Engineer: The target is large ribosomal subunit protein uL23 from Candidatus Moranbacteria, with this sequence: MASENNLIAYKTIVEPWITEAATEMAALNKYVFKVFNEADKNQIKRAVEELYKVKAISVRTINVPGKKRARGKIVGRKAGYKKAIVTLKEGDSIDIFGNK

The starting antibody Fv is: VH: EVQLQESGPSLVKPSQTLSLTCSVTGDSVSDARWSWIRKFPGNKLEYMGYISYDGSTLYHPSLKSRISITRDTSKNQYYLQLNSVTTEDTATYYCASGNLSVWGAGTTVTVSS VL: DIVLTQSPATLSVTPGDSVSLSCRASQSIIRYLHWYQQKSHESPRLLIKYAKFLQSGIPSRFSGSGSGTDFTLSINSVETEDFGMYFCQQNFEGSWTFGGGTKLEIK

Backbone model:
Amino acid sequence: MASENNLIAYKTIVEPWITEAATEMAALNKYVFKVFNEADKNQIKRAVEELYKVKAISVRTINVPGKKRARGKIVGRKAGYKKAIVTLKEGDSIDIFGNK
Amino acid sequence: EVQLQESGPSLVKPSQTLSLTCSVTGDSVSDARWSWIRKFPGNKLEYMGYISYDGSTLYHPSLKSRISITRDTSKNQYYLQLNSVTTEDTATYYCASGNLSVWGAGTTVTVSS
Amino acid sequence: DIVLTQSPATLSVTPGDSVSLSCRASQSIIRYLHWYQQKSHESPRLLIKYAKFLQSGIPSRFSGSGSGTDFTLSINSVETEDFGMYFCQQNFEGSWTFGGGTKLEIK
């Protein structure tokens, strides 16, 4: 059970989003993560709860589309990504780098 | 409204185990993260650790060999045990919500022979 | 561990004065800095989280500013109920740490 949840977490969360803008979200008890495109809300909720040992009450996802990139006549794409905004239960918080 | 209250002995002898109780009202001890903090003479505060909603714990590295945080969901309480205390463990002990937004009143524990 | 250095250690003022309390971090903590008030024989009370967000029920004469390593708690027109200890606290990384405190006392 715990090891299966850990495997799901590693396949779900890419990294936390650490910016000054993220602190404004954290003040509302909301935390932003970059997640894999295939992750759904339930997987993200479980992953955050298992990684940070907090209770999440909602998850909102945002698909950020890729951008075209050109080098001469060759058009490539900067890959898109998925963001998750996770709202925690009042009283819970996430310390991004862990409390060691 | 969440409220926390510490209880336990005010005097503990060196080498004994310090045991404190935090009684929680207004939320379930199994539905959130709960913390212990202490304040030494001279106003130095130290974060001791927490217990999470699923019973897992995280401890300050300097205390890891001596500390235990546990809970009893039927009594809606969580507990601090600190083994092998010395006079340096004399402090006011606080329980608090996991994000430190709500604190108990604190209980002063003196470690003395 | 991230060290938080508060200055001054003691600040003596007359009610009605406006004051600023400093907290400096040993490394950047972005805005993961919180302010607490503790009066004699009371528990700490959260005033401001994430450097600048005033908590519900805290008077608007309190405000916070700063980012990175330098943070300020400001009290506009100190009232008699404001005297006591003020602590900053970081939850950016590692073990959470507190500053040594600033005592705000009547002149």
């Amino acid at each position: 059970m715990a090891s299966e949840n850990n495997l799901i977490a590693y396949k779900t969360i890419v990294e936390p989003w650490i910016t000054e803008a993220a602190t404004e979200m954290a003040a509302l008890n909301k935390y932003v993560f970059k997640v894999f495109n295939e992750a759904d809300k339930n997987q993200i909720k479980r992953a955050v709860e298992e990684l940070y040992k907090v209770k999440a009450i909602s998850v909102r996802t945002i698909n950020v589309p890729g951008k075209k990139r050109a080098r001469g006549k060759i058009v490539g794409r900067k890959a898109g990504y998925k963001k998750a905004i996770v709202t925690l239960k009042e009283g819970d918080s996430i310390d991004i780098f862990g409390n060691k | 409204e969440v409220q926390l209250q510490e209880s336990g002995p005010s005097l503990v002898k060196p080498s004994q185990t310090l045991s404190l109780t935090c009684s929680v009202t207004g939320d379930s001890v199994s539905d959130a993260r709960w913390s212990w903090i202490r304040k030494f003479p001279g106003n130095k505060l130290e974060y001791m650790g927490y217990i999470s909603y699923d019973g897992s714990t995280l401890y300050h590295p300097s205390l890891k060999s001596r500390i235990s945080i546990t809970r009893d969901t039927s009594k809606n309480q969580y507990y601090l045990q600190l083994n092998s205390v010395t006079t340096e463990d004399t402090a006011t002990y606080y329980c608090a919500s996991g994000n430190l937004s709500v604190w108990g009143a604190g209980t002063t524990v003196t470690v003395s022979s | 561990d991230i060290v938080l250095t508060q200055s001054p250690a003691t600040l003596s003022v007359t009610p009605g004065d406006s004051v600023s309390l400093s907290c400096r971090a040993s490394q950047s903590i972005i805005r993961y800095l919180h302010w607490y008030q503790q009066k004699s024989h009371e528990s700490p009370r959260l005033l401001i989280k994430y450097a600048k967000f005033l908590q519900s029920g805290i008077p608007s004469r309190f405000s916070g500013s700063g980012s990175g390593t330098d943070f300020t708690l400001s009290i506009n027109s100190v009232e008699t109920e404001d005297f006591g200890m003020y602590f900053c606290q970081q939850n950016f990384e590692g073990s959470w740490t507190f500053g040594g405190g600033t005592k705000l006392e009547i002149k």

Analyst: All structures and binding effects discussed here are computed predictions, not experimental measurements.

Engineer: Take L:R31N, with L: and H: marking the antibody's sequentially numbered light and heavy chains, and no prefix marking the target. This CDR-L1 arginine rests against E20 and T23 and forms a salt bridge with E20. What happens?

Analyst: The modelled interaction gets much weaker, and the starting design remains the running best. No reliable pose emerges, so the new contacts are unknown. Asparagine is shorter and neutral, which suggests that arginine's reach and charge matter beside this acidic helix.

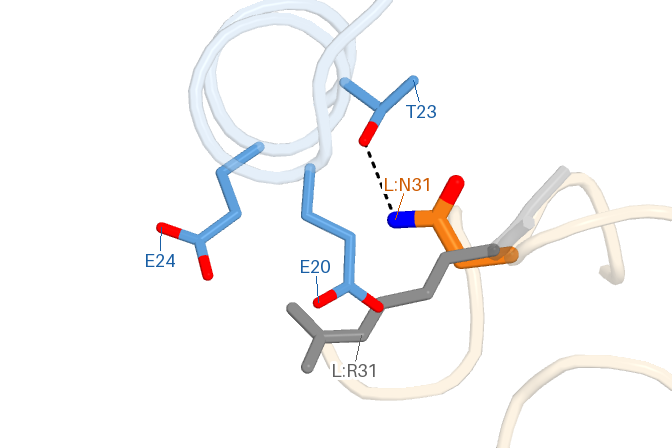
L:R31N near E20, T23 and E24, with the old side chain gray, the new one orange and target residues blue. Here and below, any dashes link polar atoms that lie close in one sampled model; the text follows the consensus of the predictions, so the two can differ.

Engineer: What about L:S95Q in CDR-L3? The serine has no consistent contact with the target.

Analyst: It is predicted to be harmless, with no gain, so it is not kept. Glutamine also finds no lasting partner, which probably explains the tolerance. Elsewhere, H:Y53 gains a hydrogen bond to the E49 backbone, while H:D31 loses its salt bridge with K55.

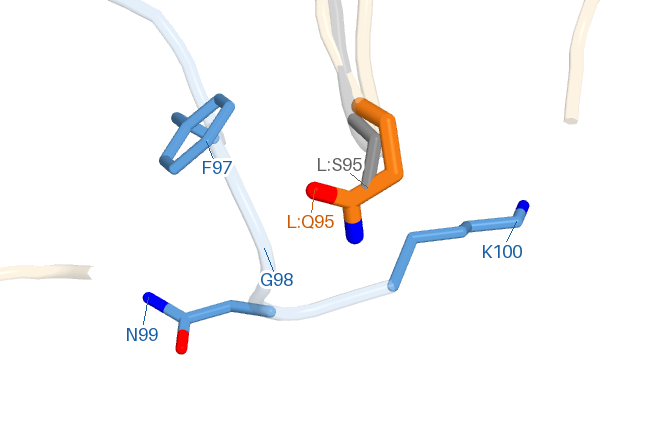
L:S95Q with target residues F97, G98, N99 and K100.

Engineer: Another variant pairs H:D54E with L:Y50N. The CDR-H2 aspartate forms a salt bridge with K53, close to the like-charged E50. The CDR-L2 tyrosine covers T23, A26 and A27 and hydrogen-bonds to Y31.

Analyst: This is a far poorer predicted binder and is dropped. It cannot be placed on the target with confidence. Removing the ring from the helix surface is a plausible cause, but the longer acid could also fit badly near K53 and E50.

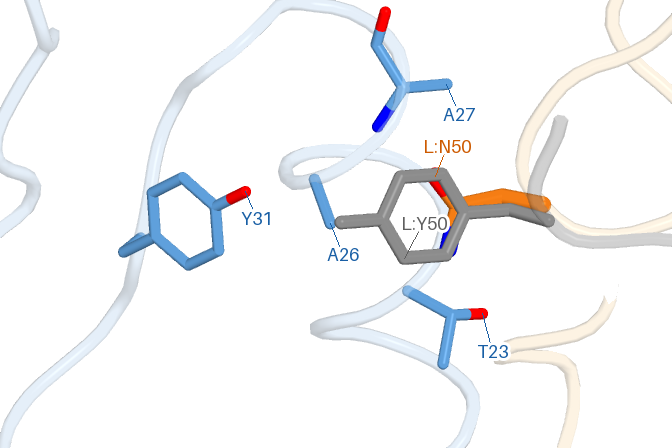
L:Y50N with target residues T23, A26, A27 and Y31.

Engineer: How do L:K52Y and L:G94Y fare together? The CDR-L2 lysine makes a salt bridge with E24, and the CDR-L3 glycine only grazes G98, N99 and K100.

Analyst: They are predicted to impair binding, so neither stays. L:Y52 has no stable contact and L:Y94 merely brushes D95 and G98, although L:W96 gains a hydrogen bond to D95. The variant seems to give up a charge pair for two rings that add little packing.

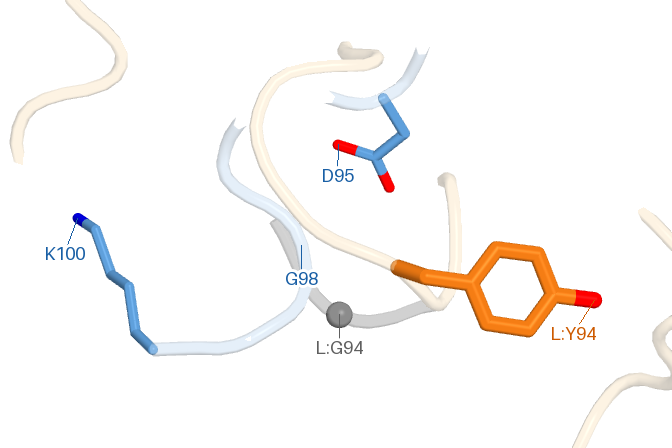
L:G94Y with target residues D95, G98 and K100.

Engineer: Consider H:D31G with L:Y32R. The CDR-H1 aspartate pairs with K55, lies against K89 and hydrogen-bonds to it through the backbone. The CDR-L1 tyrosine sits against T23.

Analyst: The pair is predicted to be very harmful and is discarded. Without a dependable pose, the reason is uncertain. Glycine removes an acid facing two lysines and may loosen the loop, while arginine puts a flexible, charged group where a ring was packed. Either could be responsible.

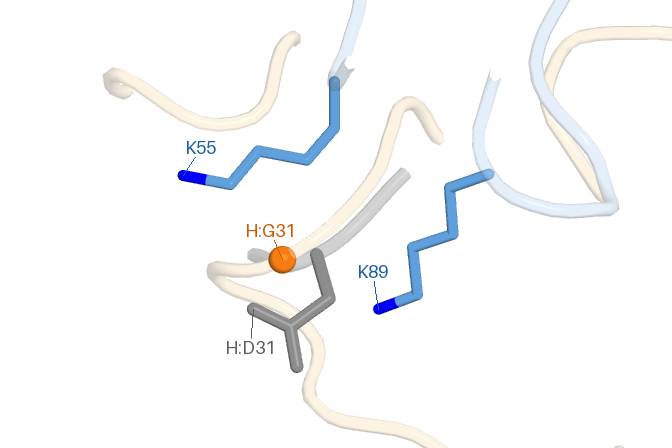
H:D31G with target residues K55 and K89.

Engineer: And L:Y32F with H:S56M? That is the same tyrosine against T23, plus a CDR-H2 serine in slight contact with K53.

Analyst: The modelled interaction becomes far weaker, leaving the running best unchanged. There is no trustworthy complex to inspect. Phenylalanine keeps the ring, so perhaps the tyrosine hydroxyl matters, or perhaps methionine crowds the region around K53. This variant cannot separate the two.

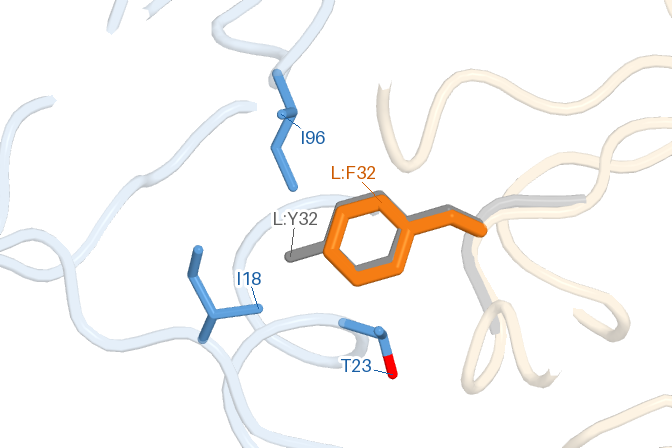
L:Y32F with target residues I18, T23 and I96.

Engineer: What of H:N99D with L:Y50F? The CDR-H3 asparagine touches G91, and their backbones share a hydrogen bond. The tyrosine lies over T23, A26 and A27 and bonds to Y31.

Analyst: Predicted binding is essentially unchanged, and the pair is not adopted. H:D99 retains both G91 contacts, as a backbone bond needs no particular side chain. L:F50 keeps the packing without the Y31 bond. The hydrogen bonds from H:D31 to K89 and L:K49 to A27 also go. The hydroxyl of L:Y50 appears dispensable.

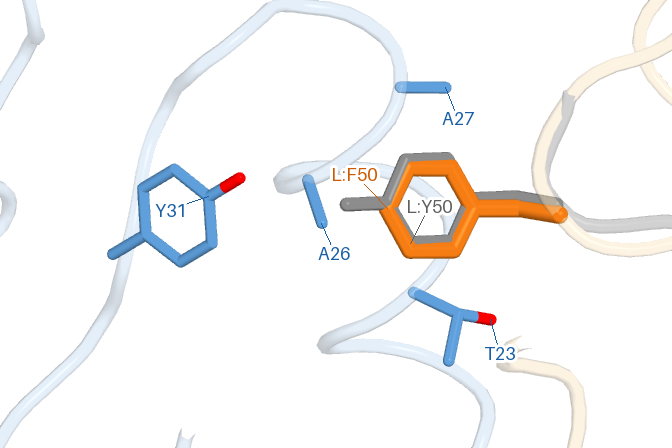
L:Y50F with target residues T23, A26, A27 and Y31.

Engineer: Suppose that tyrosine on the helix changes by L:Y50W, alongside H:L58K. The CDR-H2 leucine rests against the target's N99.

Analyst: That makes a much poorer predicted binder, which is set aside. No convincing binding arrangement is found. Tryptophan may be too bulky for a site that accepts tyrosine or phenylalanine, though the new lysine could contribute as well.

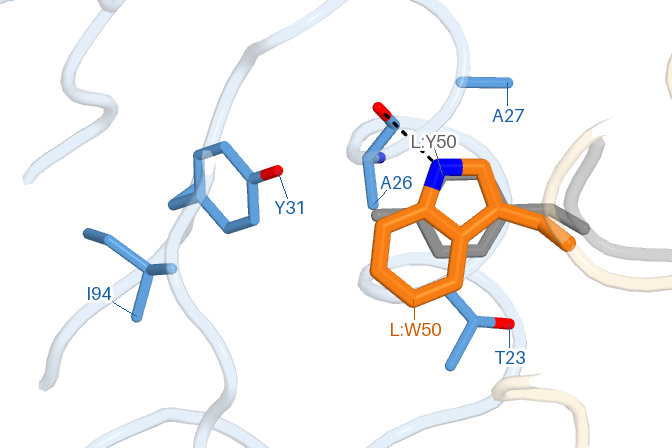
L:Y50W with target residues T23, A26, A27, Y31 and I94.

Engineer: What happens with H:D31E and L:E93A? The aspartate engages K55 and K89, and the CDR-L3 glutamate lies against F97.

Analyst: Together they are predicted to improve binding, and this variant becomes the running best. H:E31 keeps the K55 salt bridge but not the K89 contacts, and L:A93 still touches F97. Alanine may suit that hydrophobic ring better than an acid does, or the longer H:E31 may reach K55 more comfortably. Neither substitution can take the credit alone.

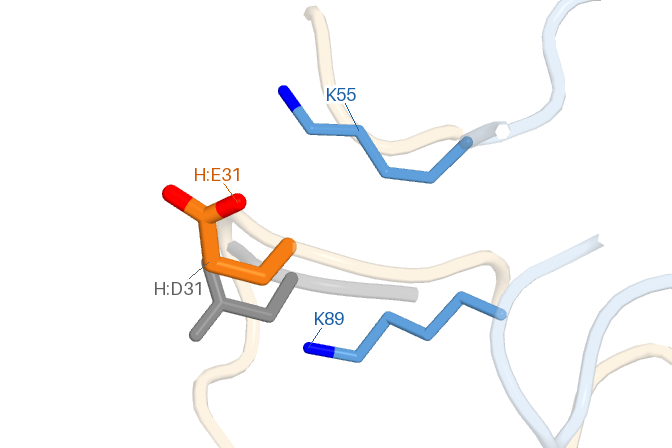
H:D31E with target residues K55 and K89.

Engineer: On that background, how does L:I30Q do? The CDR-L1 isoleucine leans against E20.

Analyst: It is predicted to be harmful, so isoleucine stays. Glutamine contacts F97 instead. The salt bridge from L:R31 to E20 disappears, as do the L:Y50 bond to Y31 and the H:L58 contact with N99. The branched, hydrophobic side chain may help position its loop so that the neighboring arginine meets E20.

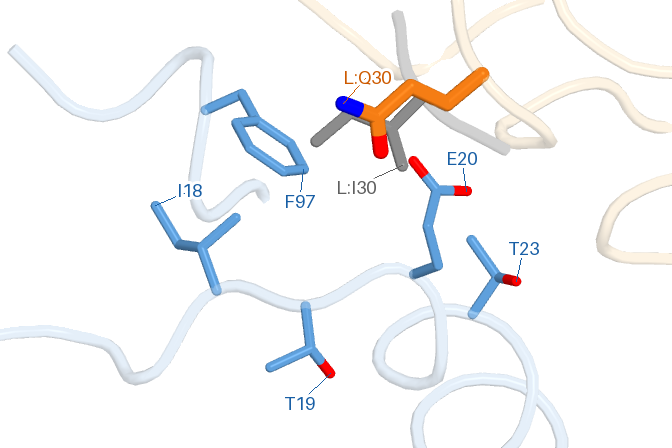
L:I30Q with target residues I18, T19, E20, T23 and F97.

Engineer: And L:W96R? This CDR-L3 tryptophan sits against D95.

Analyst: The modelled interaction gets stronger, and the substitution joins the running best. Arginine forms a salt bridge with D95 and a hydrogen bond to S93. Nearby, L:S95 gains a hydrogen bond to N99, while L:A93 loses contact with F97. The likely benefit is that an acidic target residue now has a positive partner in place of a largely nonpolar ring.

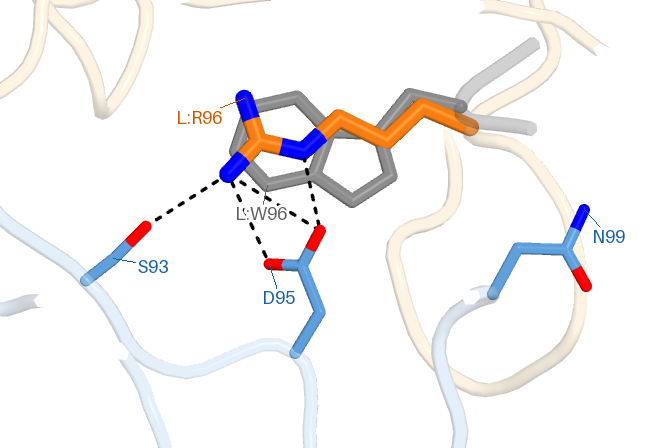
L:W96R with target residues S93, D95 and N99.

Engineer: L:Y50F and L:S95Q now come together. The tyrosine contacts T23, A26 and A27 and bonds to Y31, and the serine has its new bond to N99.

Analyst: The combination is predicted to be helpful and is carried forward. L:F50 covers A26 and A27, while L:Q95 only skims N99. Elsewhere, H:R33 gains a hydrogen bond to the K53 backbone, L:I30 reaches I18 and L:A93 regains F97. Both substituted positions lose contacts, so their local chemistry does not explain the gain, but a small shift of the interface might. Each substitution appeared earlier in a neutral variant, suggesting that context matters.

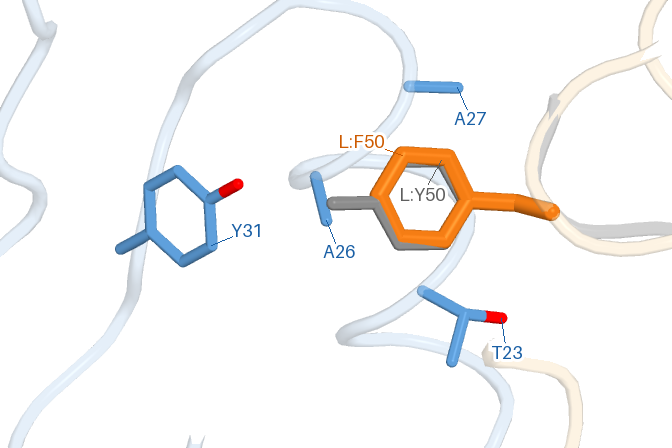
L:Y50F with target residues T23, A26, A27 and Y31.

Engineer: What does L:R96Y do? The arginine has the salt bridge with D95 and the hydrogen bond to S93.

Analyst: It is predicted to impair binding severely, so arginine is retained. Tyrosine hydrogen-bonds to both residues and lies against D95, but cannot form a salt bridge. Hydrogen bonds from H:R33 to K53, L:N91 to D95 and L:G94 to N99 are lost. With both tryptophan and tyrosine faring worse than arginine, positive charge looks like the useful feature here.

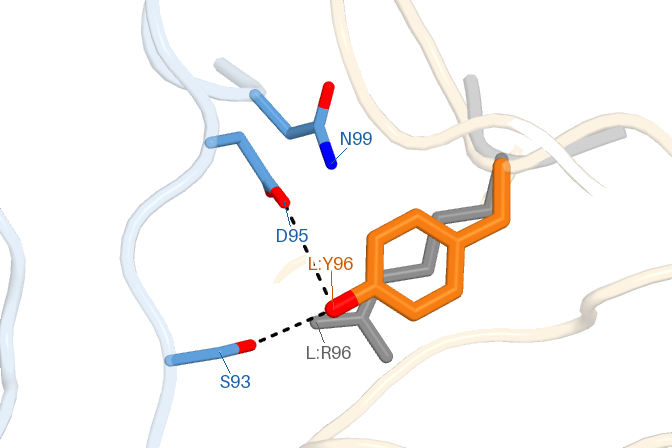
L:R96Y with target residues S93, D95 and N99.

Engineer: Take H:L58T with L:Y32D. In the running best, the leucine touches N99 and K100, and the tyrosine touches T23 and I96.

Analyst: This is a far poorer predicted binder and is not kept. H:T58 makes no persistent contact, and L:D32 just grazes F97. L:F50 picks up T23 and F97, and L:F92 picks up G98, but H:R33 and H:S52 lose their hold on K53. Both smaller side chains give up packing, and aspartate probably suits the hydrophobic I96 poorly, though their separate effects are unknown.

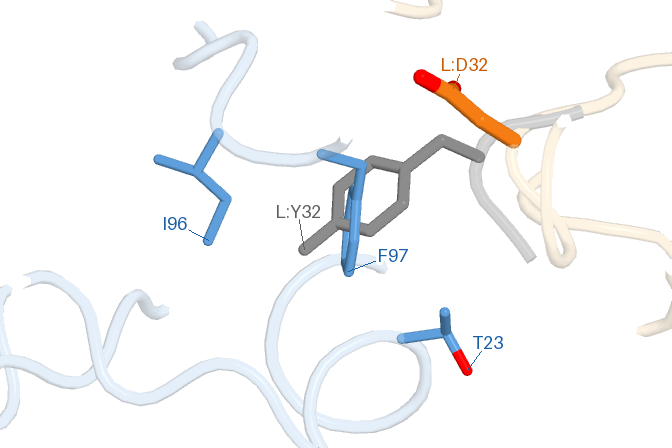
L:Y32D with target residues T23, I96 and F97.

Engineer: How about L:N91D? This CDR-L3 asparagine rests against D95 and hydrogen-bonds to it.

Analyst: The modelled interaction gets weaker, and asparagine stays. Aspartate puts a negative charge next to D95, and the backbone bond between L:G94 and N99 is lost. The size hardly changes, so the likely cause is the exchange of a hydrogen-bond donor for a group that repels its neighbor.

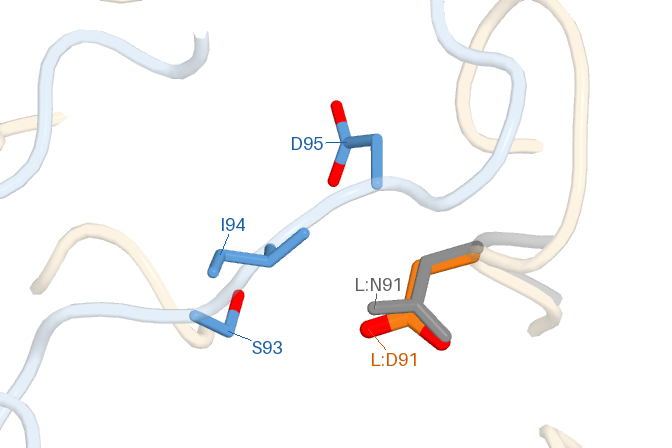
L:N91D with target residues S93, I94 and D95.

Engineer: In the same loop, what about L:F92I with L:G94N? The phenylalanine nestles against I96 and F97 and shares a backbone hydrogen bond with F97. The glycine's backbone bonds to those of F97 and N99.

Analyst: The pair is predicted to be harmful and is dropped. L:I92 touches F97 and makes backbone bonds with I96 and F97, but loses the packing against I96. L:N94 contacts D95 and G98 without glycine's backbone bonds. H:L58 leaves N99 and K100, although H:D54 no longer sits near the like-charged E50. Glycine may permit a close backbone fit, and the lost ring may matter too.

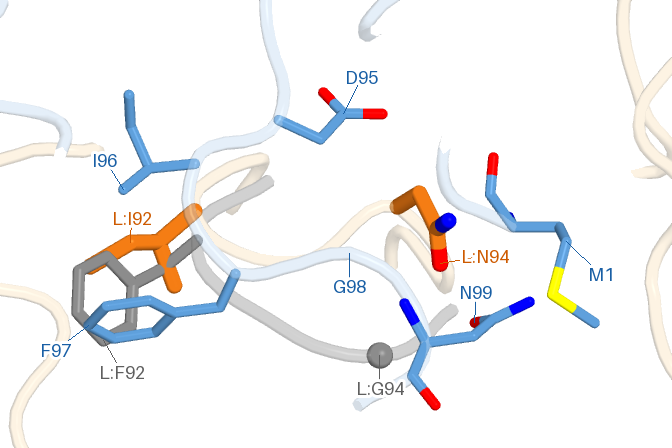
L:F92I and L:G94N with target residues including D95, I96, F97, G98 and N99.

Engineer: And H:R33T with H:L58R? The CDR-H1 arginine hydrogen-bonds to the backbones of Y52, K53 and S93, and its own backbone bonds to D92. The leucine lies against N99 and K100.

Analyst: They are predicted to be harmless but no improvement, so the running best stands. H:T33 keeps the bonds to K53 and D92 and adds a side-chain bond to D92, without reaching Y52 or S93. H:R58 touches G98 and bonds to its backbone, while L:G94 loses its bond to N99. The new contacts may roughly offset the lost ones.

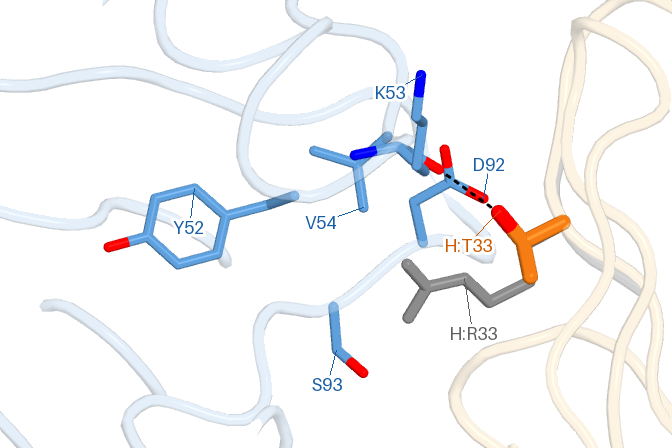
H:R33T with target residues Y52, K53, V54, D92 and S93.

Engineer: Which design comes out best overall?

Analyst: The one carrying H:D31E, L:Y50F, L:E93A, L:S95Q and L:W96R. It is a far better predicted binder than the start, with a confidently modelled interface. Its sequence is: VH: EVQLQESGPSLVKPSQTLSLTCSVTGDSVSEARWSWIRKFPGNKLEYMGYISYDGSTLYHPSLKSRISITRDTSKNQYYLQLNSVTTEDTATYYCASGNLSVWGAGTTVTVSS VL: DIVLTQSPATLSVTPGDSVSLSCRASQSIIRYLHWYQQKSHESPRLLIKFAKFLQSGIPSRFSGSGSGTDFTLSINSVETEDFGMYFCQQNFAGQRTFGGGTKLEIK

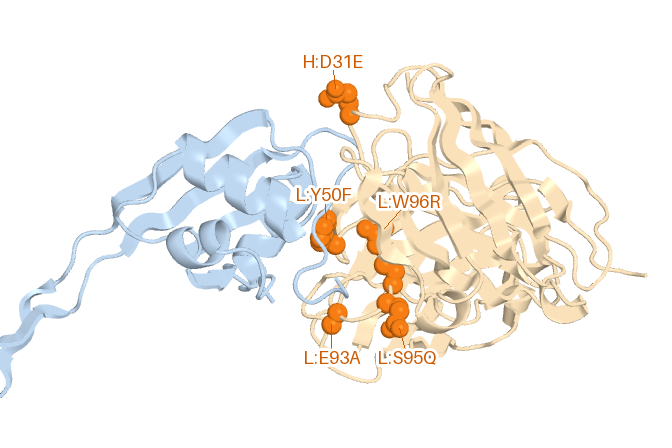
The whole final complex, with the target pale blue, the binder pale orange and side chains that differ from the start as orange spheres.

Engineer: So what does this target want from a binder?

Analyst: The predictions favor long, positive side chains facing its acids, most clearly L:R96 at D95 and L:R31 at E20. Single substitutions also support a neutral hydrogen-bond donor at L:N91 and a hydrophobic residue at L:I30.

Paired substitutions give less certain support to L:K52 opposite E24, a phenylalanine-sized ring at L:F50 over A26 and A27, and L:Y32 against T23 and I96. Along the stretch from I96 to N99, they favor aromatic L:F92, small L:A93 and the backbone fit of L:G94.

On the heavy chain, the acids H:D27, H:E31 and H:D54 meet K89, K55 and K53 respectively, and the CDR-H3 backbone holds G91, though no variant isolates these contributions. H:R33 and H:L58 can change together when other hydrogen bonds form.

The predictions argue against an acid or an aromatic replacement for arginine beside D95, and against losing the charge pair with E20. More tentatively, they disfavor exchanging the light chain's packing rings for small polar or charged residues, or adding bulk at L:F50 and L:G94.